How does a binder get a grip on a stretch of β-sheet where charged and oily side chains sit side by side? Covering the hydrocarbon is usually favorable, but taking water away from a charge has a cost. That was the problem posed by a site on a carboxypeptidase regulatory-like domain-containing protein from Rubinisphaera.

The target, possibly a single domain of that protein, was: MLWNVRGLCAVMALLWAIPGCGGGDNGPQTYQVSGLVTYAGKPVSSGRIAFLPPADAGGPSYLFELNEGRYTGEVSAGQKRVEIYGTFETGEMESDDTGEKQIPVLETLPDKYNQSSELEVTISEGNNEDVNFELE

The starting nanobody was: QVQLVESGGGLVQAGGSLRLSCAASGSRRGIKEMGWYRQAPGKQREVVATSPIPFFTDYADSVKGRFTISRDNDKNTVDLQMNNLKPEDTADYYCRARVWITSSGTLDYWGQGTQVTVSS

Backbone model:
């Protein structure tokens, strides 16, 4: 079979009944990915993590929420660039707009983990557990 | 107190283009997400496009391929380029900024809205 896409659509009947399976770059197979993101040894309590195609490559991008530093989602296999956005409390407090309540002073993660990120990871076929990022 | 100032609405013929602009000011805190929403007469407010982080974009199906959201974190702005406008795009358009209040909590701020009318 010279134009056999059956390997991408393994559950197909005789005439391939799975639309979108084995299509071009618009719908690659994805695999479970999960892990923990820490900054200076503490979980990034709230934020987002992005998995991007390598520089000069095309392909889909994936975005997940961080919850107590943890994330889970599905990402296609291969090398990915990673950008991490989030906040952490400095330990200082400030007054709110009314002057009646103290709220924490927040800072965002440094640009070297997001807009200028050099973070990379390789996603394997199959489950990818403990894909962690220990940011300093 | 965060304030959002929208601009760029108006009257346009079907098939035309408009660019909406929104600038956030007064934020002492990081902005988690910015986006554009719309509300047509007699309908509920609906999402048009969001930018959850810089250069990431998400669109309502009805506007994909016609609208483009762009976000500038340095200026705290979000713009919506609307092309190939249709009468069904007629609505009040609202900018939203979701701002961090604590390391685990957010608050949404909304602009006053800008009217877009697309005539046939």

The structures were computed rather than measured, so take every effect on binding as a prediction. Numbering runs sequentially along each chain, not by an antibody scheme, and each edit was made to the running best nanobody.

The first step was I53P, and the model suggested that it left affinity far lower than before. This CDR2 isoleucine had rested against target R48, L63 and Y85; with proline, no reliable binding arrangement emerged. Proline's short ring probably could not fill the same space, and it may have distorted the loop.

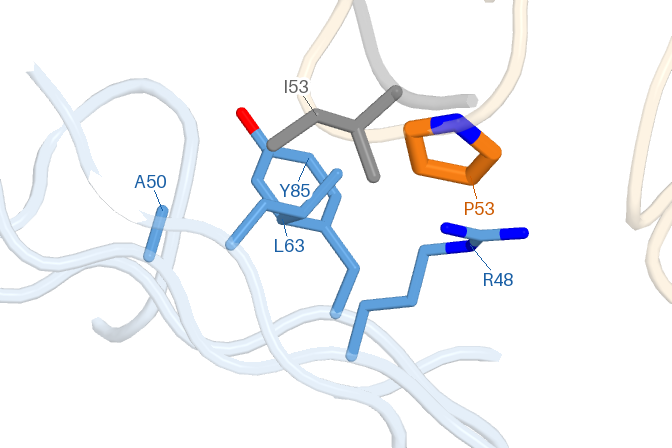
I53P is shown with the old side chain in gray, the new one in orange, and target R48, A50, L63 and Y85 in blue. Each close-up shows one of several predicted models, with close polar atoms joined by dashes; the description keeps to bonds found in a majority of the models.

My read on the prediction for S103A, in CDR3: probably no real difference. Serine had hydrogen-bonded to target E89 and, through its backbone, to target S46. Alanine lost the first bond but kept the second and still lay against E89, so the hydroxyl seemed dispensable. Serine stayed.

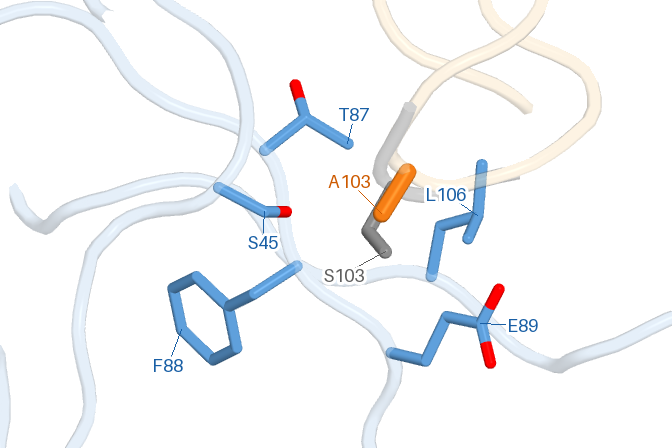
S103A is shown with target S45, T87, F88 and E89.

In the S103E variant, the predicted interaction was preserved. Glutamate kept the backbone bond to target S46, touched target S45 and F88, and hydrogen-bonded to S45 and the backbone of target E89. Its charge also sat near that of E89, perhaps cancelling those gains, and the edit was not kept.

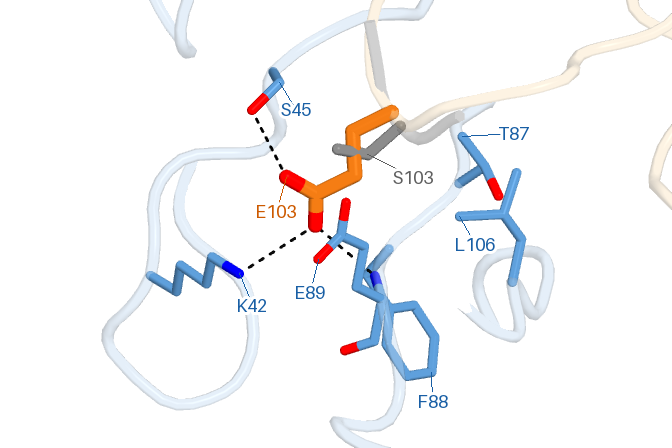
S103E appears beside target S45, F88 and E89.

The model suggested that S104D left affinity about where it was. This CDR3 serine had only grazed target S45 and S46. Aspartate sat near the like charge of target E68, and binder D74 approached target D111, apparently at little cost. The starting design remained the running best.

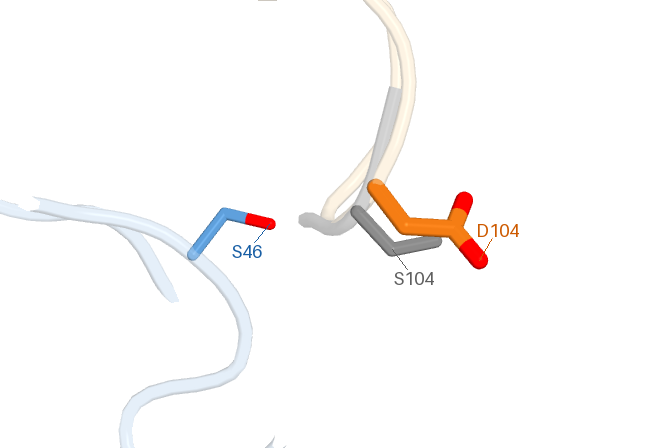
S104D is drawn with target S46.

For G30M, in CDR1, I read the prediction as probably no real change. Glycine had hardly reached target T108, whereas methionine leaned on it, and binder R28 gained a hydrogen bond to the backbone of target S95. Ordering a flexible side chain may have offset the benefit. Glycine stayed.

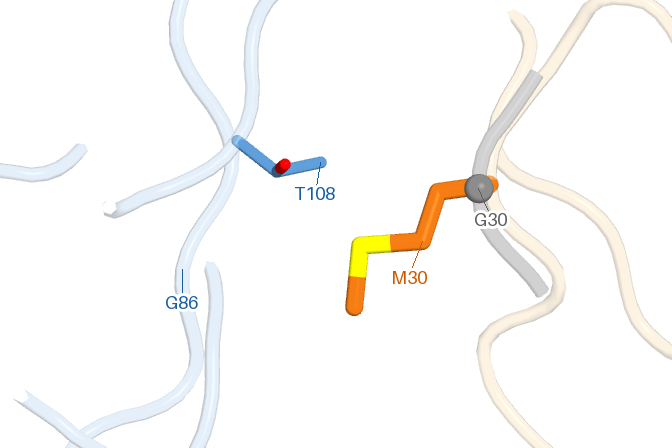
G30M is shown with target G86 and T108.

In the I53Q variant, the modelled interaction was greatly weakened. Isoleucine's contacts with target R48, L63 and Y85 gave way to a complex that could not be placed with confidence. Since glutamine and proline both fared badly, I inferred that this spot favored a bulky hydrophobic side chain.

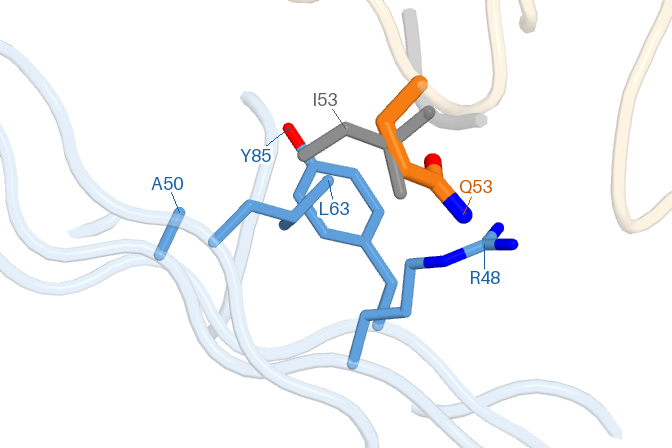
I53Q appears among target R48, A50, L63 and Y85.

The model suggested that P52Q left affinity far lower. This CDR2 proline had nestled against target R48 and L63, with its backbone hydrogen-bonded to R48. Glutamine yielded no dependable pose, perhaps because the compact ring had been holding the loop in shape.

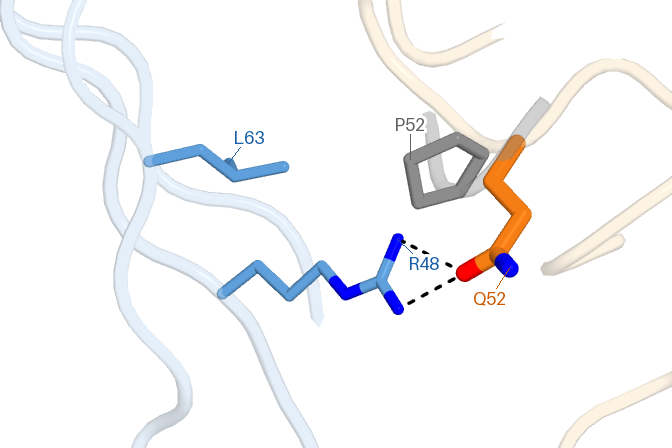
P52Q is drawn with target R48 and L63.

My read on the prediction for F55D: probably a gain in affinity. This CDR2 phenylalanine had made no lasting contact with the target, and aspartate sat near target E83, which would ordinarily repel it. The contacts did not explain the gain. F55D became part of the running best.

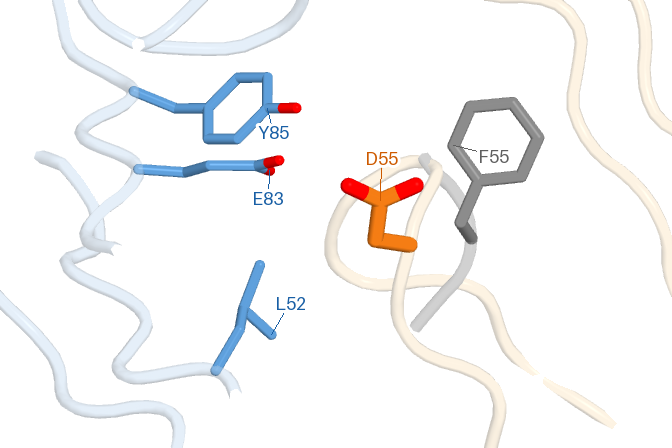
F55D is shown with target L52, E83 and Y85.

In the P52V variant, the predicted interaction was severely weakened. Where proline had engaged target R48 and L63, valine left the nanobody without a convincing placement. Valine is nonpolar and close to proline in size, which pointed to the ring itself as the important feature.

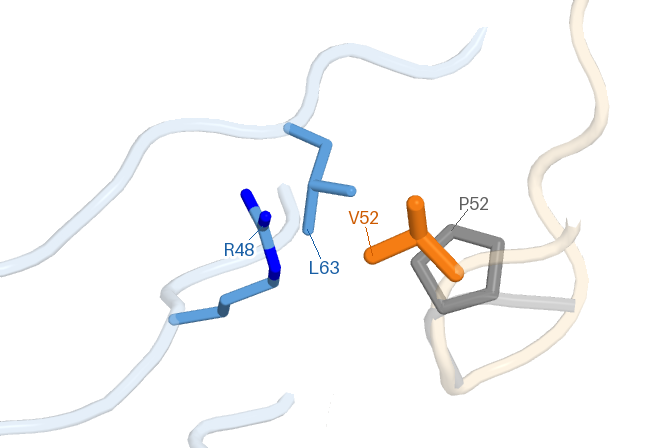
P52V appears beside target R48 and L63.

The model suggested that K32L, in CDR1, left affinity higher than before. Lysine had formed a salt bridge with target E65 while pressing against the positive target R48. Leucine gave up the bridge but kept the packing, and relief from repulsion plausibly outweighed the loss.

Elsewhere, binder W100 reached target G86, and binder R98 came near the like charge of R48. Binder Q1, R29 and T102 lost contacts with target D97, I103 and P104, respectively. K32L was carried forward with F55D.

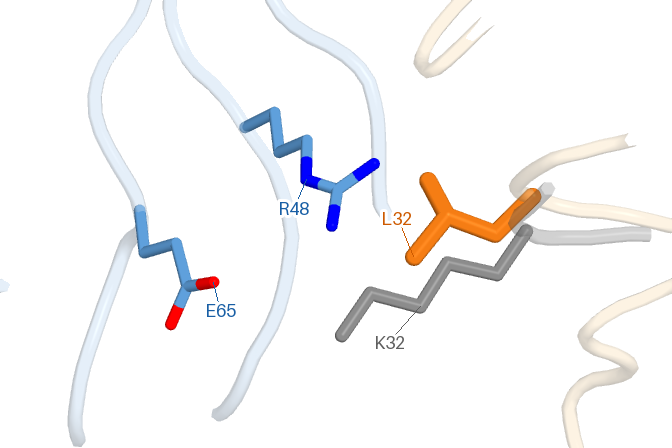
K32L is drawn with target R48 and E65.

For G30P, I read the prediction as probably a large gain in affinity. Where glycine had skimmed target T108, proline settled onto target T87, L106 and T108. Its ring may have both covered this patch and stiffened CDR1, a combination methionine had not offered.

The binder's I31 backbone and framework N73 also gained hydrogen bonds to target Y85, and binder D55 met target Q115. In exchange, binder R28 lost its salt bridge to target E94, and binder W100 stopped packing against target S46 and G47. G30P joined the running best.

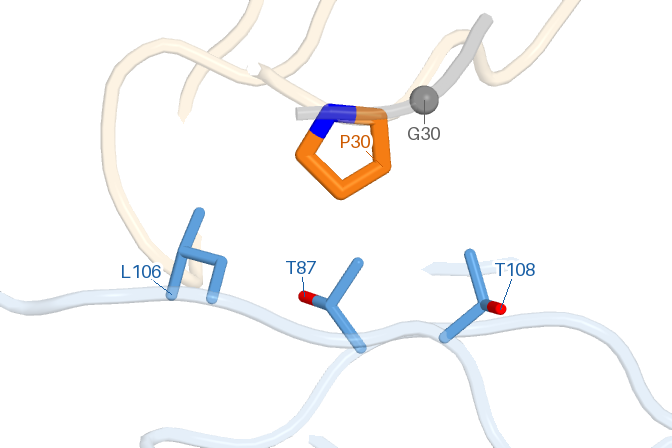
G30P is shown with target T87, L106 and T108.

In the S104R variant, the computed interaction was essentially preserved. Serine's glancing contact with target S45 and S46 gave way to packing and a salt bridge with target E68. Neither charge had mattered much here, possibly because water screened it, and the edit was dropped.

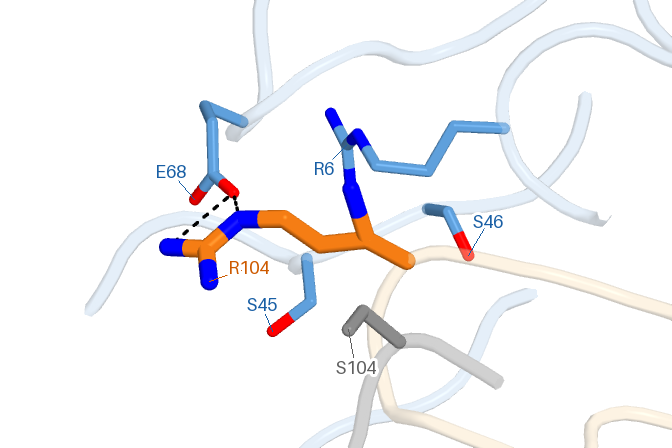
S104R appears with target R6, S45, S46 and E68.

The model suggested that W100N left affinity far lower. This CDR3 tryptophan had spread across target Y85, G86 and T87 and hydrogen-bonded to target S46. Asparagine offered only a hydrogen bond to T87, apparently a poor substitute for a broad ring. Binder I31 also lost its bond to Y85, and binder P54 and D55 left target Q115.

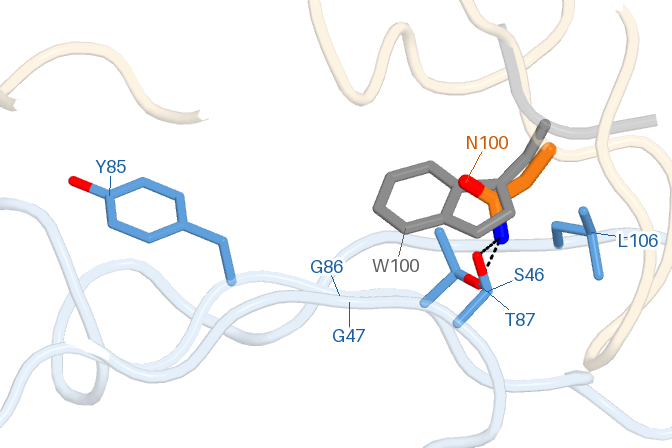
W100N is drawn with target S46, Y85, G86 and T87.

My read on the prediction for P52L: probably a large loss in affinity. Leucine touched target R48 and Y85, but lacked proline's backbone bond to R48 and its contact with target L63. The nanobody shifted, bringing its R28 to target D97 and its T102 to target P104. Meanwhile binder P30 came off target T87 and L106, and binder I31 lost its bond to Y85. Again, proline seemed to set the geometry.

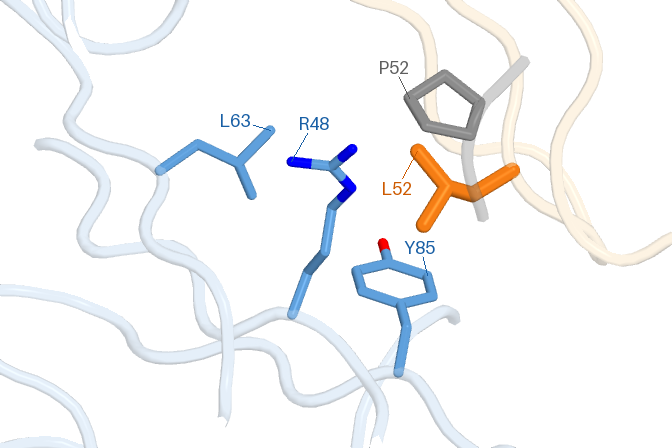
P52L is shown with target R48, L63 and Y85.

In the R29K variant, the predicted interaction was preserved. Lysine kept this CDR1 position's salt bridge to target E94, while losing arginine's contact with target I103 and hydrogen bond to the backbone of target P104. Those extras apparently added little, but with no gain, arginine stayed.

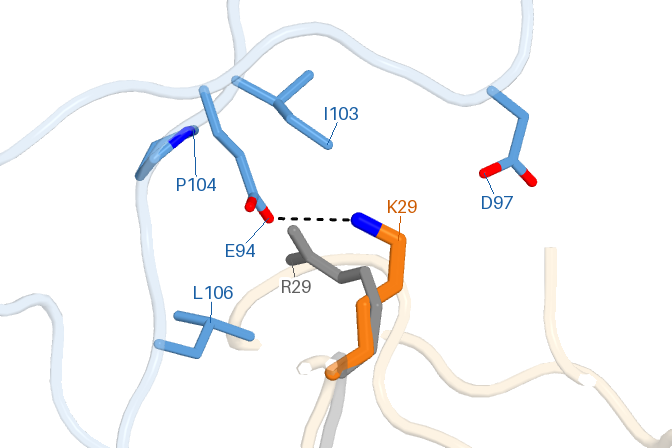
R29K appears beside target E94, I103 and P104.

The model suggested that E33Q, also in CDR1, left affinity about where it was. A salt bridge to target R48 became a hydrogen bond, which may have served equally well because a neutral amide sheds water more easily. The running best kept glutamate.

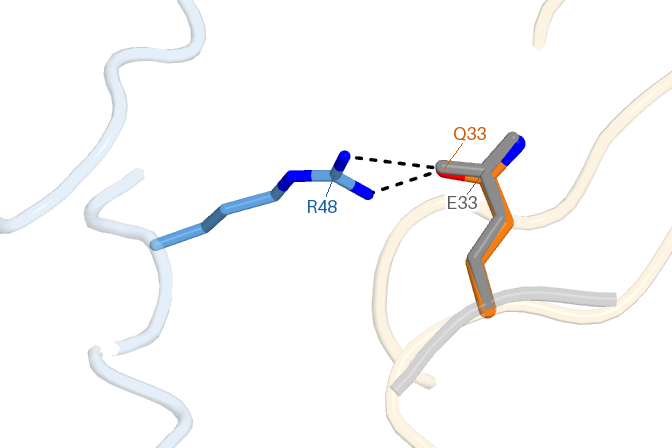
E33Q is drawn with target R48.

For L32S, I read the prediction as probably a steep loss in affinity. Serine replaced leucine's packing against target R48 with hydrogen bonds to it, while binder I31 lost its bond to target Y85 and binder P54 and D55 parted from target Q115. Removing the original lysine's charge therefore seemed only part of the story: nonpolar bulk probably mattered too.

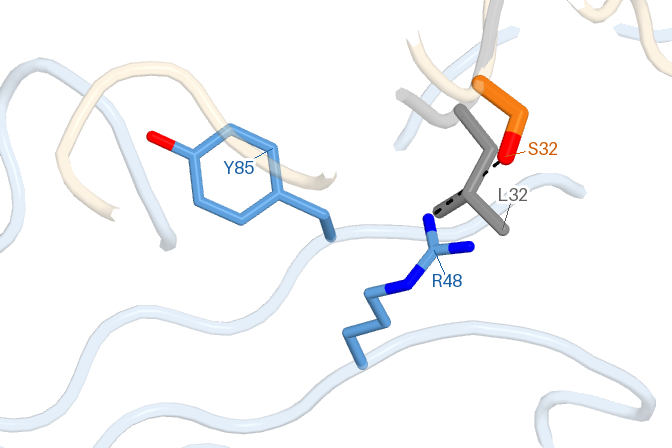
L32S is shown with target R48 and Y85.

In the P54K variant, the modelled interaction was greatly weakened. This CDR2 proline had sat against target Y85 and Q115, which lysine merely brushed. Binder I31 and N73 lost their hydrogen bonds to Y85, and binder D55 left Q115, suggesting that the ring had supported the surrounding contacts.

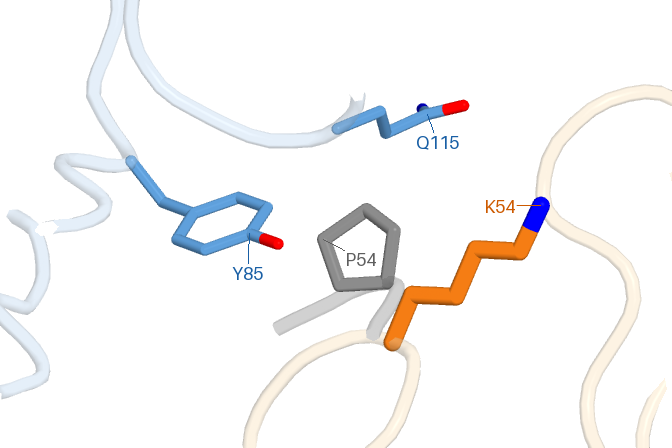
P54K appears beside target Y85 and Q115.

The best design overall carried G30P, K32L and F55D. It was predicted to bind far better than the start, with a confidently modelled interface.

Its sequence was: QVQLVESGGGLVQAGGSLRLSCAASGSRRPILEMGWYRQAPGKQREVVATSPIPDFTDYADSVKGRFTISRDNDKNTVDLQMNNLKPEDTADYYCRARVWITSSGTLDYWGQGTQVTVSS

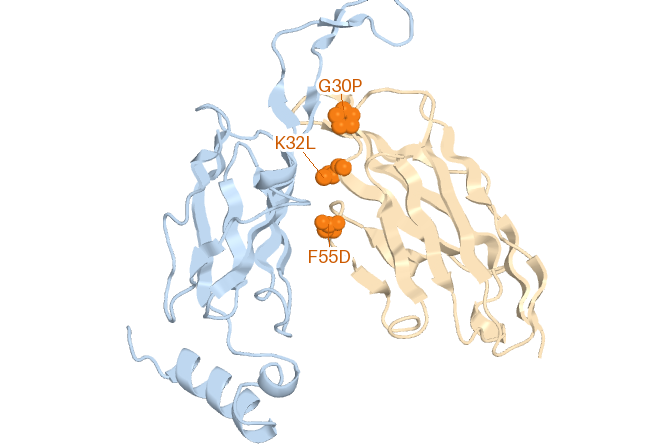
The final complex is shown with the target in pale blue, the binder in pale orange, and the side chains changed by G30P, K32L and F55D as orange spheres.

So what did this target want? The predictions favored close, largely nonpolar packing around its R48, L63, Y85 and T87. On the binder, that meant prolines at 30, 52 and 54, a bulky hydrophobe at 53, an uncharged aliphatic side chain at 32, and a broad aromatic ring at 100. Aspartate was preferred to phenylalanine at 55, for unclear reasons. Binder F56 covered the patch around target L52 and L63, although no edit tested it.

The predictions were more forgiving at binder positions 29, 33, 103 and 104, where the polar contacts gained or lost changed little. They argued against replacing the CDR2 prolines, placing a positive charge at binder position 32 beside target R48, or trading a well-packed side chain for a small polar one, even when it made new hydrogen bonds.